The target is a DUF5839 family protein from Liquorilactobacillus hordei.

Target sequence: MYTSINTILAKHLANDKIYMWFIPKGIGRSRAKIGKIAYVATTHGTKTVKIVGVANVKHASKKFKNVFKILD

Starting antibody Fv, numbered sequentially along each chain: VH: QVQLVQSGAEVKKPGASVKVSCKASGYTFTDYVMHWVRQAPGQGLEWMGYILALNDYIEYNQKFKDRVTMTRDTSTSTVYMELSSLRSEDTAVYYCARLSGDGSYRSYWGQGTLVTVSS VL: DVVMTQSPLSLPVTLGQPASISCRSSQSFLARDGNTYLHWFQQRPGQSPRRLIYKVSERVSGVPDRFSGSGSGTDFTLKISRVEAEDVGVYYCSQSSYDPYTFGGGTKVEIK

Co-folded model of the target and the binder:
Amino acid sequence: MYTSINTILAKHLANDKIYMWFIPKGIGRSRAKIGKIAYVATTHGTKTVKIVGVANVKHASKKFKNVFKILD
Amino acid sequence: QVQLVQSGAEVKKPGASVKVSCKASGYTFTDYVMHWVRQAPGQGLEWMGYILALNDYIEYNQKFKDRVTMTRDTSTSTVYMELSSLRSEDTAVYYCARLSGDGSYRSYWGQGTLVTVSS
Amino acid sequence: DVVMTQSPLSLPVTLGQPASISCRSSQSFLARDGNTYLHWFQQRPGQSPRRLIYKVSERVSGVPDRFSGSGSGTDFTLKISRVEAEDVGVYYCSQSSYDPYTFGGGTKVEIK
């Protein structure tokens, strides 16, 4: 990936629907790799998701809830 | 209403390839992965992998990694599974499926495509 | 791979009576989020499979409450409290916590 990223495309574990989350600066955007696990904000609290893509979305912080952590 | 419609039955010789299609309708195609699952005659279900419609991210069952190719065409909302170097053991009904979704775990399956591999 | 083993392989049941299907895994498959992604599918004769139960005990919307799931660790059970004629078919447990997703060998439920 040669473009800057600020968003993950991810799915809840064992689920087929893809959602997007914003990656705040300072939590390691370069660690957002396909196959990695992330902790994300939802209306039902913190959830674990699998990263299946990355993107650069204009105004992503306004559109999407946050990634809290990207695991190794 | 979610529908998954697959291509028709195929008869192939060992060593050939088969490409099965699955046309999706009734939902936002690019928001979901699509699974492929097969069922040999009189046997259980075997997961082959999935493809994400949006960016073609793929997870394969390693058993099939060297012989299976999954693709999609977003303009027709269609996924494809191609299995090469066919053997008689590949005789099965092949299903496409959306196994879960938007907070619901209701599954949607295609009607199945019988692939018969015989000499 | 997480191997899923079902018993019995064949389960003849009198209409209106309970049925119980066992599923055992070769290892624990607790996912990183603390959930056990153990599911139950039904395949009626001549039809594609459908999910009945997800995450051990949760019913899919529209599935009758006579179907219930339970279990933990490596031992899981699907119960039908009162079998109806439409319940004839093959039942599969599956796990989706780890790749590859795996299915049990199936349990054929028949009315005797």

All structures here are models, and every gain, loss or tie in binding is computed rather than measured.

The first design combines heavy-chain Y57I+E59L+S100T with light-chain Y37M. In the starting template, Y57 rests on target I34 and V52, E59 pairs with target K50, S100 touches target N15 and hydrogen-bonds to target D16, and Y37 lies against target L13 and A14. Binding is predicted to weaken greatly, and no reliable complex emerges. Losing two aromatic rings and a salt bridge at once may be too much, though no single substitution can be blamed.

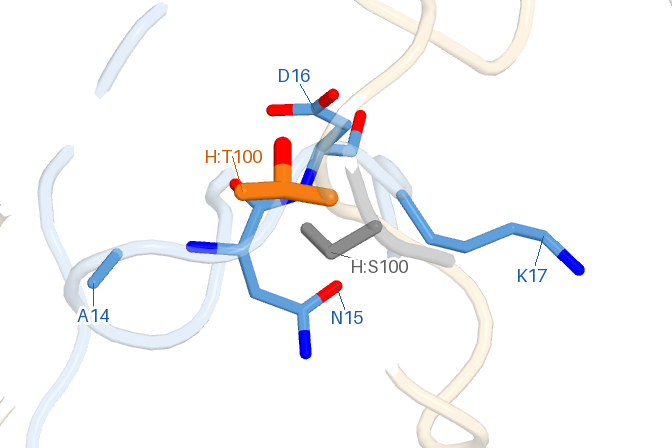
Heavy-chain S100T, laid onto the template's pose near target N15 and D16, with the old side chain gray, the new one orange and target residues blue. In every panel, a dashed line is a polar contact in that particular model; the text goes by what most predictions agree on, which may be fewer bonds.

Heavy-chain Y32W+L52W+N55S+Y57I comes next. Y32 in CDR-H1 lies against target D16 and K17. In CDR-H2, L52 touches target I18 and V52, N55 hydrogen-bonds to the backbone of target V52, and Y57 covers target I34 and V52. This set is also predicted to weaken binding sharply, leaving the docking uncertain. Three of the substitutions reshape the surface around target V52, where tryptophan may be too large and serine too short.

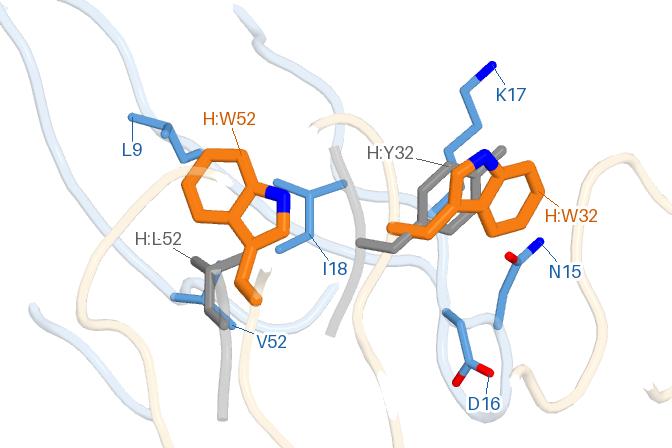
Heavy-chain Y32W+L52W with target D16, K17, I18 and V52.

Heavy-chain Y32G, made alone, removes the ring that sits against target D16 and K17. Predicted binding falls steeply, and the model no longer settles on a pose. The ring probably supports this target loop, and glycine may also make CDR-H1 more flexible.

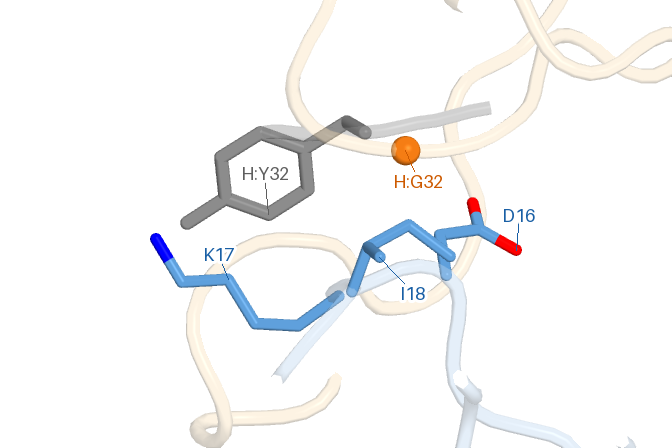
Heavy-chain Y32G beside target D16, K17 and I18.

Light-chain S96A takes the hydroxyl off a CDR-L3 residue that only grazes target A14. It is predicted to leave binding essentially unchanged, so the template stays. Alanine makes the same faint contact, and light-chain Y37 gains a hydrogen bond to the backbone of target L13. The serine hydroxyl seems to contribute little.

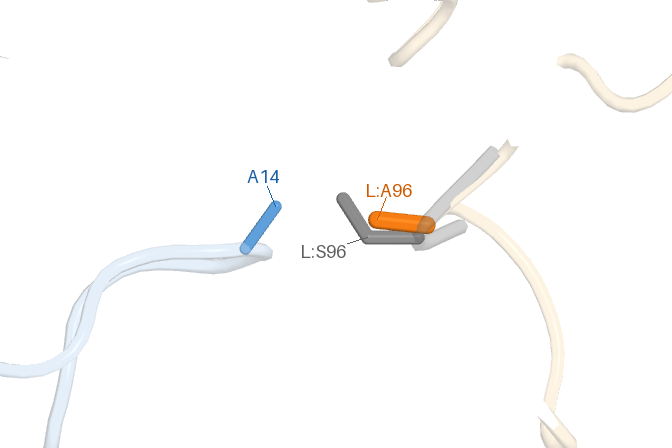
Light-chain S96A next to target A14.

The next design pairs heavy-chain S100T with light-chain D99E. S100, in CDR-H3, touches target N15 and makes two hydrogen bonds with target D16, while D99, in CDR-L3, hardly reaches target K50. The pair is predicted to strengthen binding and becomes the template. T100 keeps the serine's contacts and adds a hydrogen bond to target N15, and E99 forms a salt bridge with target K50. Threonine retains the hydroxyl, and glutamate's extra methylene plausibly closes the gap to the lysine. Either or both could account for the gain.

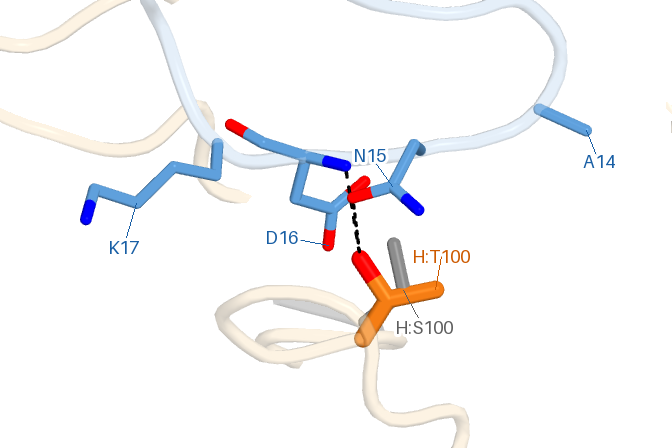
Heavy-chain S100T along the target loop from A14 to K17.

Heavy-chain Y50K+T100L replaces a CDR-H2 tyrosine lying against target K11 and the threonine that bonds to target N15 and D16. A large loss of binding is predicted. The new lysine sits close to target K11 and K50, which probably repel it. Leucine still touches the target loop and keeps its backbone bond to D16, but cannot make the hydroxyl's bonds. Heavy-chain G101 and Y105 pick up contacts, while heavy-chain D102 loses its hold on target K17 and Y19 and heavy-chain D31 leaves K17.

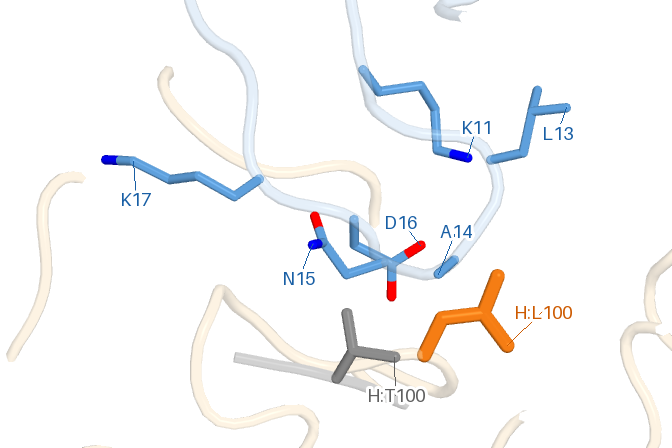
Heavy-chain T100L with target K11 and the loop from L13 to K17.

In heavy-chain V33Y+L52A+Y57R+G101S, V33 touches target D16 and shares a backbone hydrogen bond with it. L52 and Y57 cover target I18, I34 and V52, and G101 brushes target N15 and K17. The combination is predicted to weaken binding severely, with no dependable pose. Alanine would leave the hydrophobic patch partly uncovered and arginine would bring positive charge near target K50, but the four effects cannot be separated.

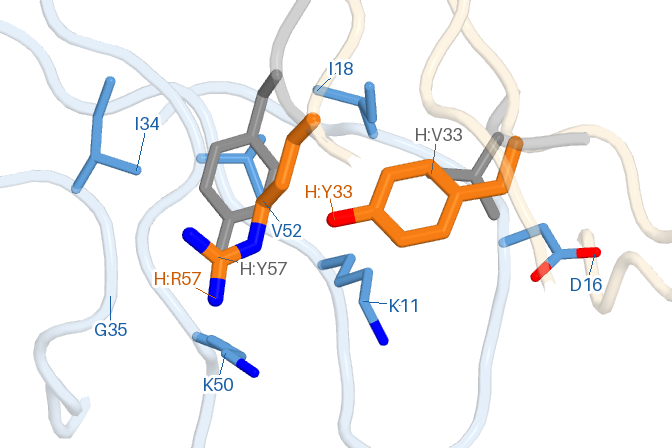
Heavy-chain V33Y+Y57R among target K11, D16, I18, I34, K50 and V52.

Heavy-chain D31Q+Y32W alters two CDR-H1 neighbours. D31 touches target K17 and makes a backbone hydrogen bond with target I18, and Y32 rests on target D16 and K17. Here the predicted binding is weaker, though less drastically. Q31 keeps the backbone bond but loses K17, W32 touches the same residues as tyrosine did, and heavy-chain T100 loses its bond to the backbone of target D16. Removing an acid beside a lysine may be the cost, or the larger ring may nudge the loop.

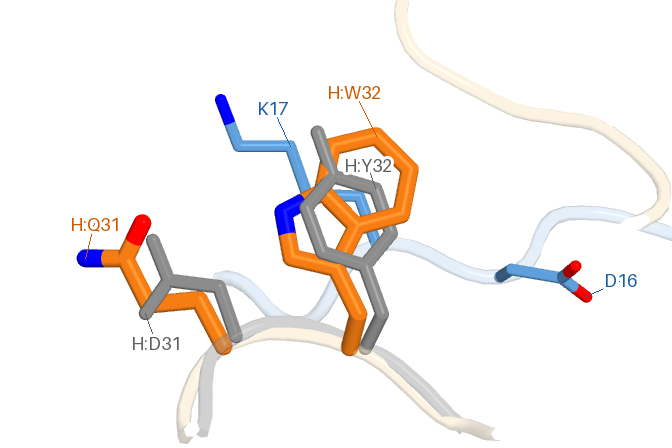
Heavy-chain D31Q+Y32W facing target D16 and K17.

Heavy-chain V33F enlarges a CDR-H1 residue whose only target partner is D16. The substitution is predicted to strengthen binding, and it joins the template. F33 keeps the backbone bond and now touches target K11, D16, I18 and V52, apparently filling space that valine left empty. Nearby, heavy-chain Y50 gives up its contact with K11, heavy-chain L54 reaches I18, and the salt bridge to target K17 passes from heavy-chain D102 to D31. The earlier tyrosine at this position came with three other substitutions, so it says little about whether a ring fits.

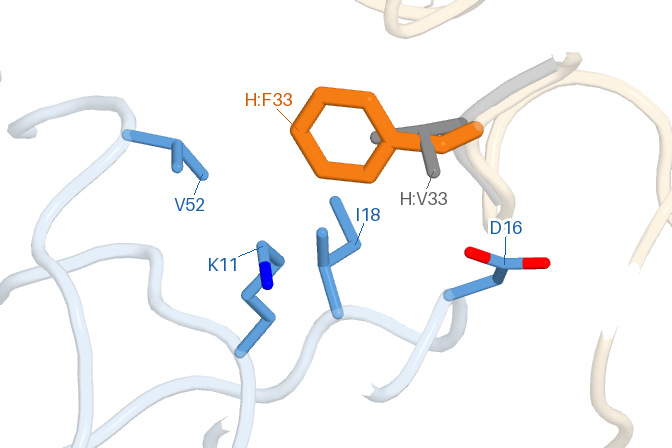
Heavy-chain V33F amid target K11, D16, I18 and V52.

Heavy-chain Y32A+G101T is then combined with light-chain R32D+D33S. Y32 lies on target D16 and K17, and G101 skims target N15 and K17. In CDR-L1, R32 touches target I37 and D33 touches target L13. Binding is predicted to be far weaker, and the complex cannot be placed with confidence. Given the result with glycine, losing the Y32 ring could be enough, so the other three substitutions remain hard to judge.

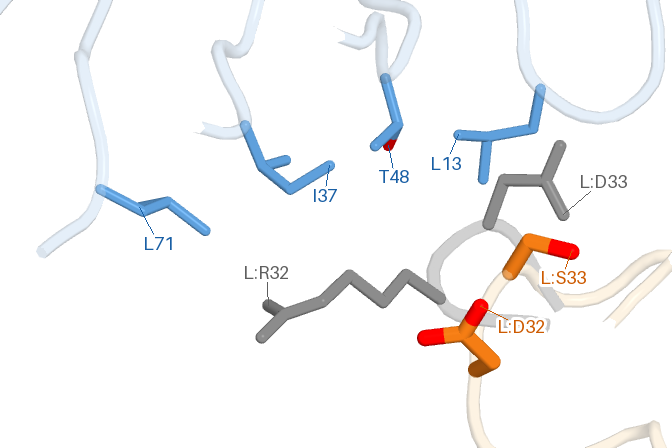
Light-chain R32D+D33S, overlaid on the template's pose near target L13 and I37.

Heavy-chain N55L+Y105K replaces the asparagine bonded to the backbone of target V52 and a CDR-H3 tyrosine that lightly touches target L13, A14 and N15. The prediction is a steep drop in binding, again without a trustworthy pose. Leucine has no polar group to bond with the edge of the target strand, and lysine adds positive charge near a lysine-rich surface. Either might be responsible.

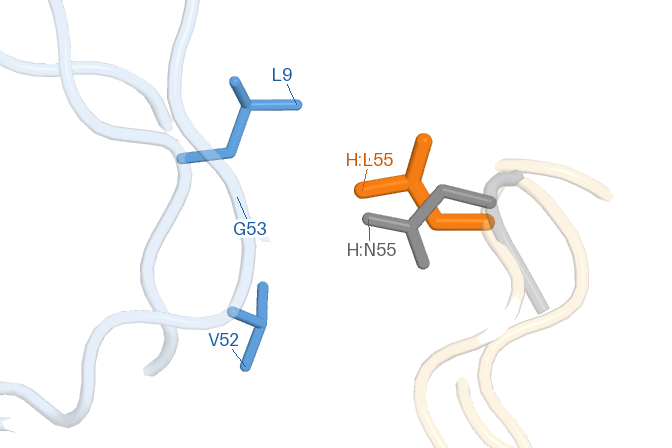
Heavy-chain N55L near target L9, V52 and G53.

Another design joins heavy-chain L54R+D56G to light-chain S96A+Y98L. L54 rests on target I18 and S96 grazes target A14, while D56 and Y98 have no consistent target partner. Together they are predicted to strengthen binding, and all four enter the template. R54 still touches I18, presumably through its aliphatic stem, A96 still grazes A14, and G56 and L98 make no lasting contact. Heavy-chain Y50 gains a hydrogen bond to target K50, the K17 salt bridge returns from heavy-chain D31 to D102, and light-chain Y37 bonds to the backbone of target L13. Direct contacts do not explain the gain. Since S96A alone made no difference earlier, the other substitutions may be helping by adjusting loop shape.

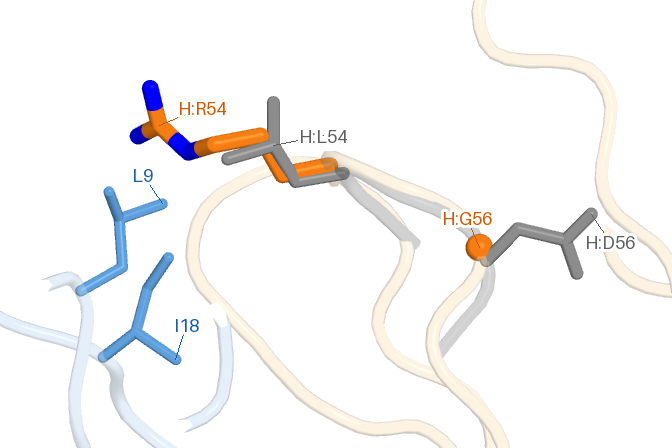
Heavy-chain L54R+D56G with target L9 and I18.

Heavy-chain L52F puts a ring in place of the leucine that touches target I18 and V52. This one substitution is predicted to weaken binding greatly, and no convincing pose remains. The site probably lacks room, especially with heavy-chain F33 against the same two residues. Tryptophan and alanine here also belonged to much weaker designs, which suggests that leucine is close to the size needed.

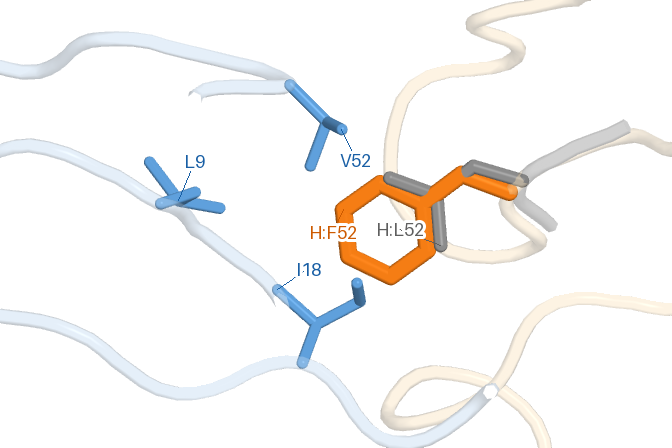
Heavy-chain L52F beside target L9, I18 and V52.

Heavy-chain Y57F+D102E makes two conservative substitutions. Y57 covers target I34 and V52, and D102 touches and salt-bridges target K17 while hydrogen-bonding to target Y19. Predicted binding is much weaker. F57 keeps both contacts, and E102 keeps the salt bridge and hydrogen bond but leans on Y19 instead of K17. Heavy-chain D31 loses target K17, heavy-chain Y50 loses its bond to target K50, and heavy-chain T100 now bonds to the target D16 backbone through its own backbone. The longer acid may shift CDR-H3, but these small rearrangements do not fully explain so large a loss.

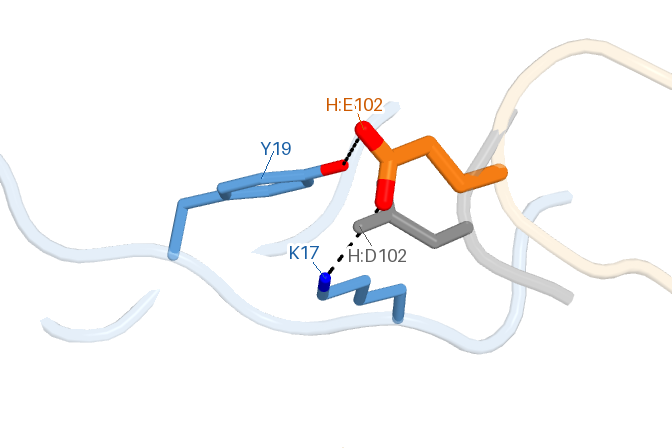
Heavy-chain D102E with target K17 and Y19.

Heavy-chain R98D+L99T changes the base of CDR-H3, where R98 just reaches target D16 and the backbone of L99 hydrogen-bonds to it. The pair is predicted to weaken binding drastically, and the docking becomes unreliable. Reversing the charge beside D16 may repel it, and either substitution could distort the loop that holds it.

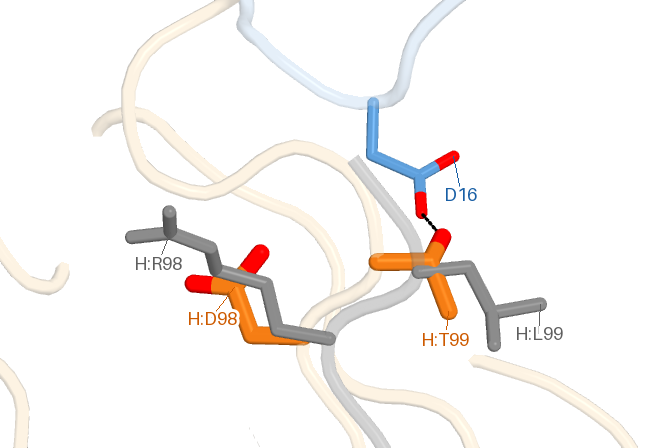
Heavy-chain R98D+L99T near target D16.

The best design overall is the last template, with heavy-chain V33F+L54R+D56G+S100T and light-chain S96A+Y98L+D99E. It is predicted to bind far more strongly than the starting antibody, through a confidently modelled interface.

Its sequence: VH: QVQLVQSGAEVKKPGASVKVSCKASGYTFTDYFMHWVRQAPGQGLEWMGYILARNGYIEYNQKFKDRVTMTRDTSTSTVYMELSSLRSEDTAVYYCARLTGDGSYRSYWGQGTLVTVSS VL: DVVMTQSPLSLPVTLGQPASISCRSSQSFLARDGNTYLHWFQQRPGQSPRRLIYKVSERVSGVPDRFSGSGSGTDFTLKISRVEAEDVGVYYCSQASLEPYTFGGGTKVEIK

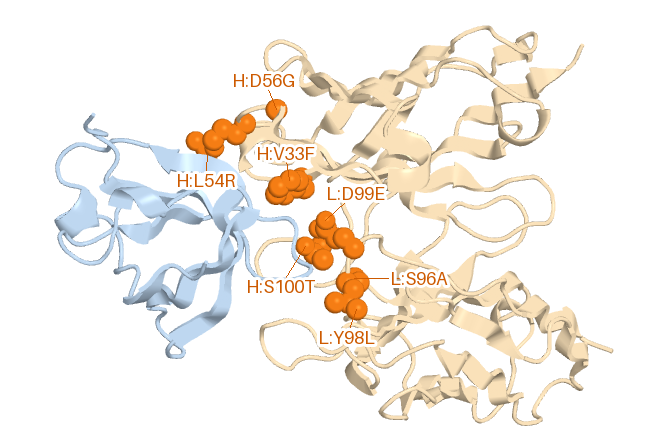
The whole final complex, with the target pale blue, the antibody pale orange and side chains that differ from the start as orange spheres.

The predictions favor a binder that grips the target loop from N15 to I18. Target D16 is the centre, held by heavy-chain H35 and the backbones of heavy-chain residues 33, 99 and 100. Around it, the favored heavy-chain side chains are tyrosine at 32, a small hydroxyl-bearing residue at 100, and aspartates at 31 and 102 beside target K17.

The hydrophobic patch of target I18, I34 and V52 is best covered by heavy-chain F33, L52 and Y57, with heavy-chain N55 bonding to the V52 backbone. Target K50 suits acids long enough to reach it, heavy-chain E59 and light-chain E99, while light-chain Y37 covers target L13 and A14.

The clearest things to avoid are stripping the ring from heavy-chain position 32 and adding one at heavy-chain 52. With less certainty, since these substitutions came in groups, the predictions also disfavor positive charge near target K11 and K50, negative charge beside target D16, and leucine in place of the hydrogen-bonding side chains at heavy-chain 55 and 100.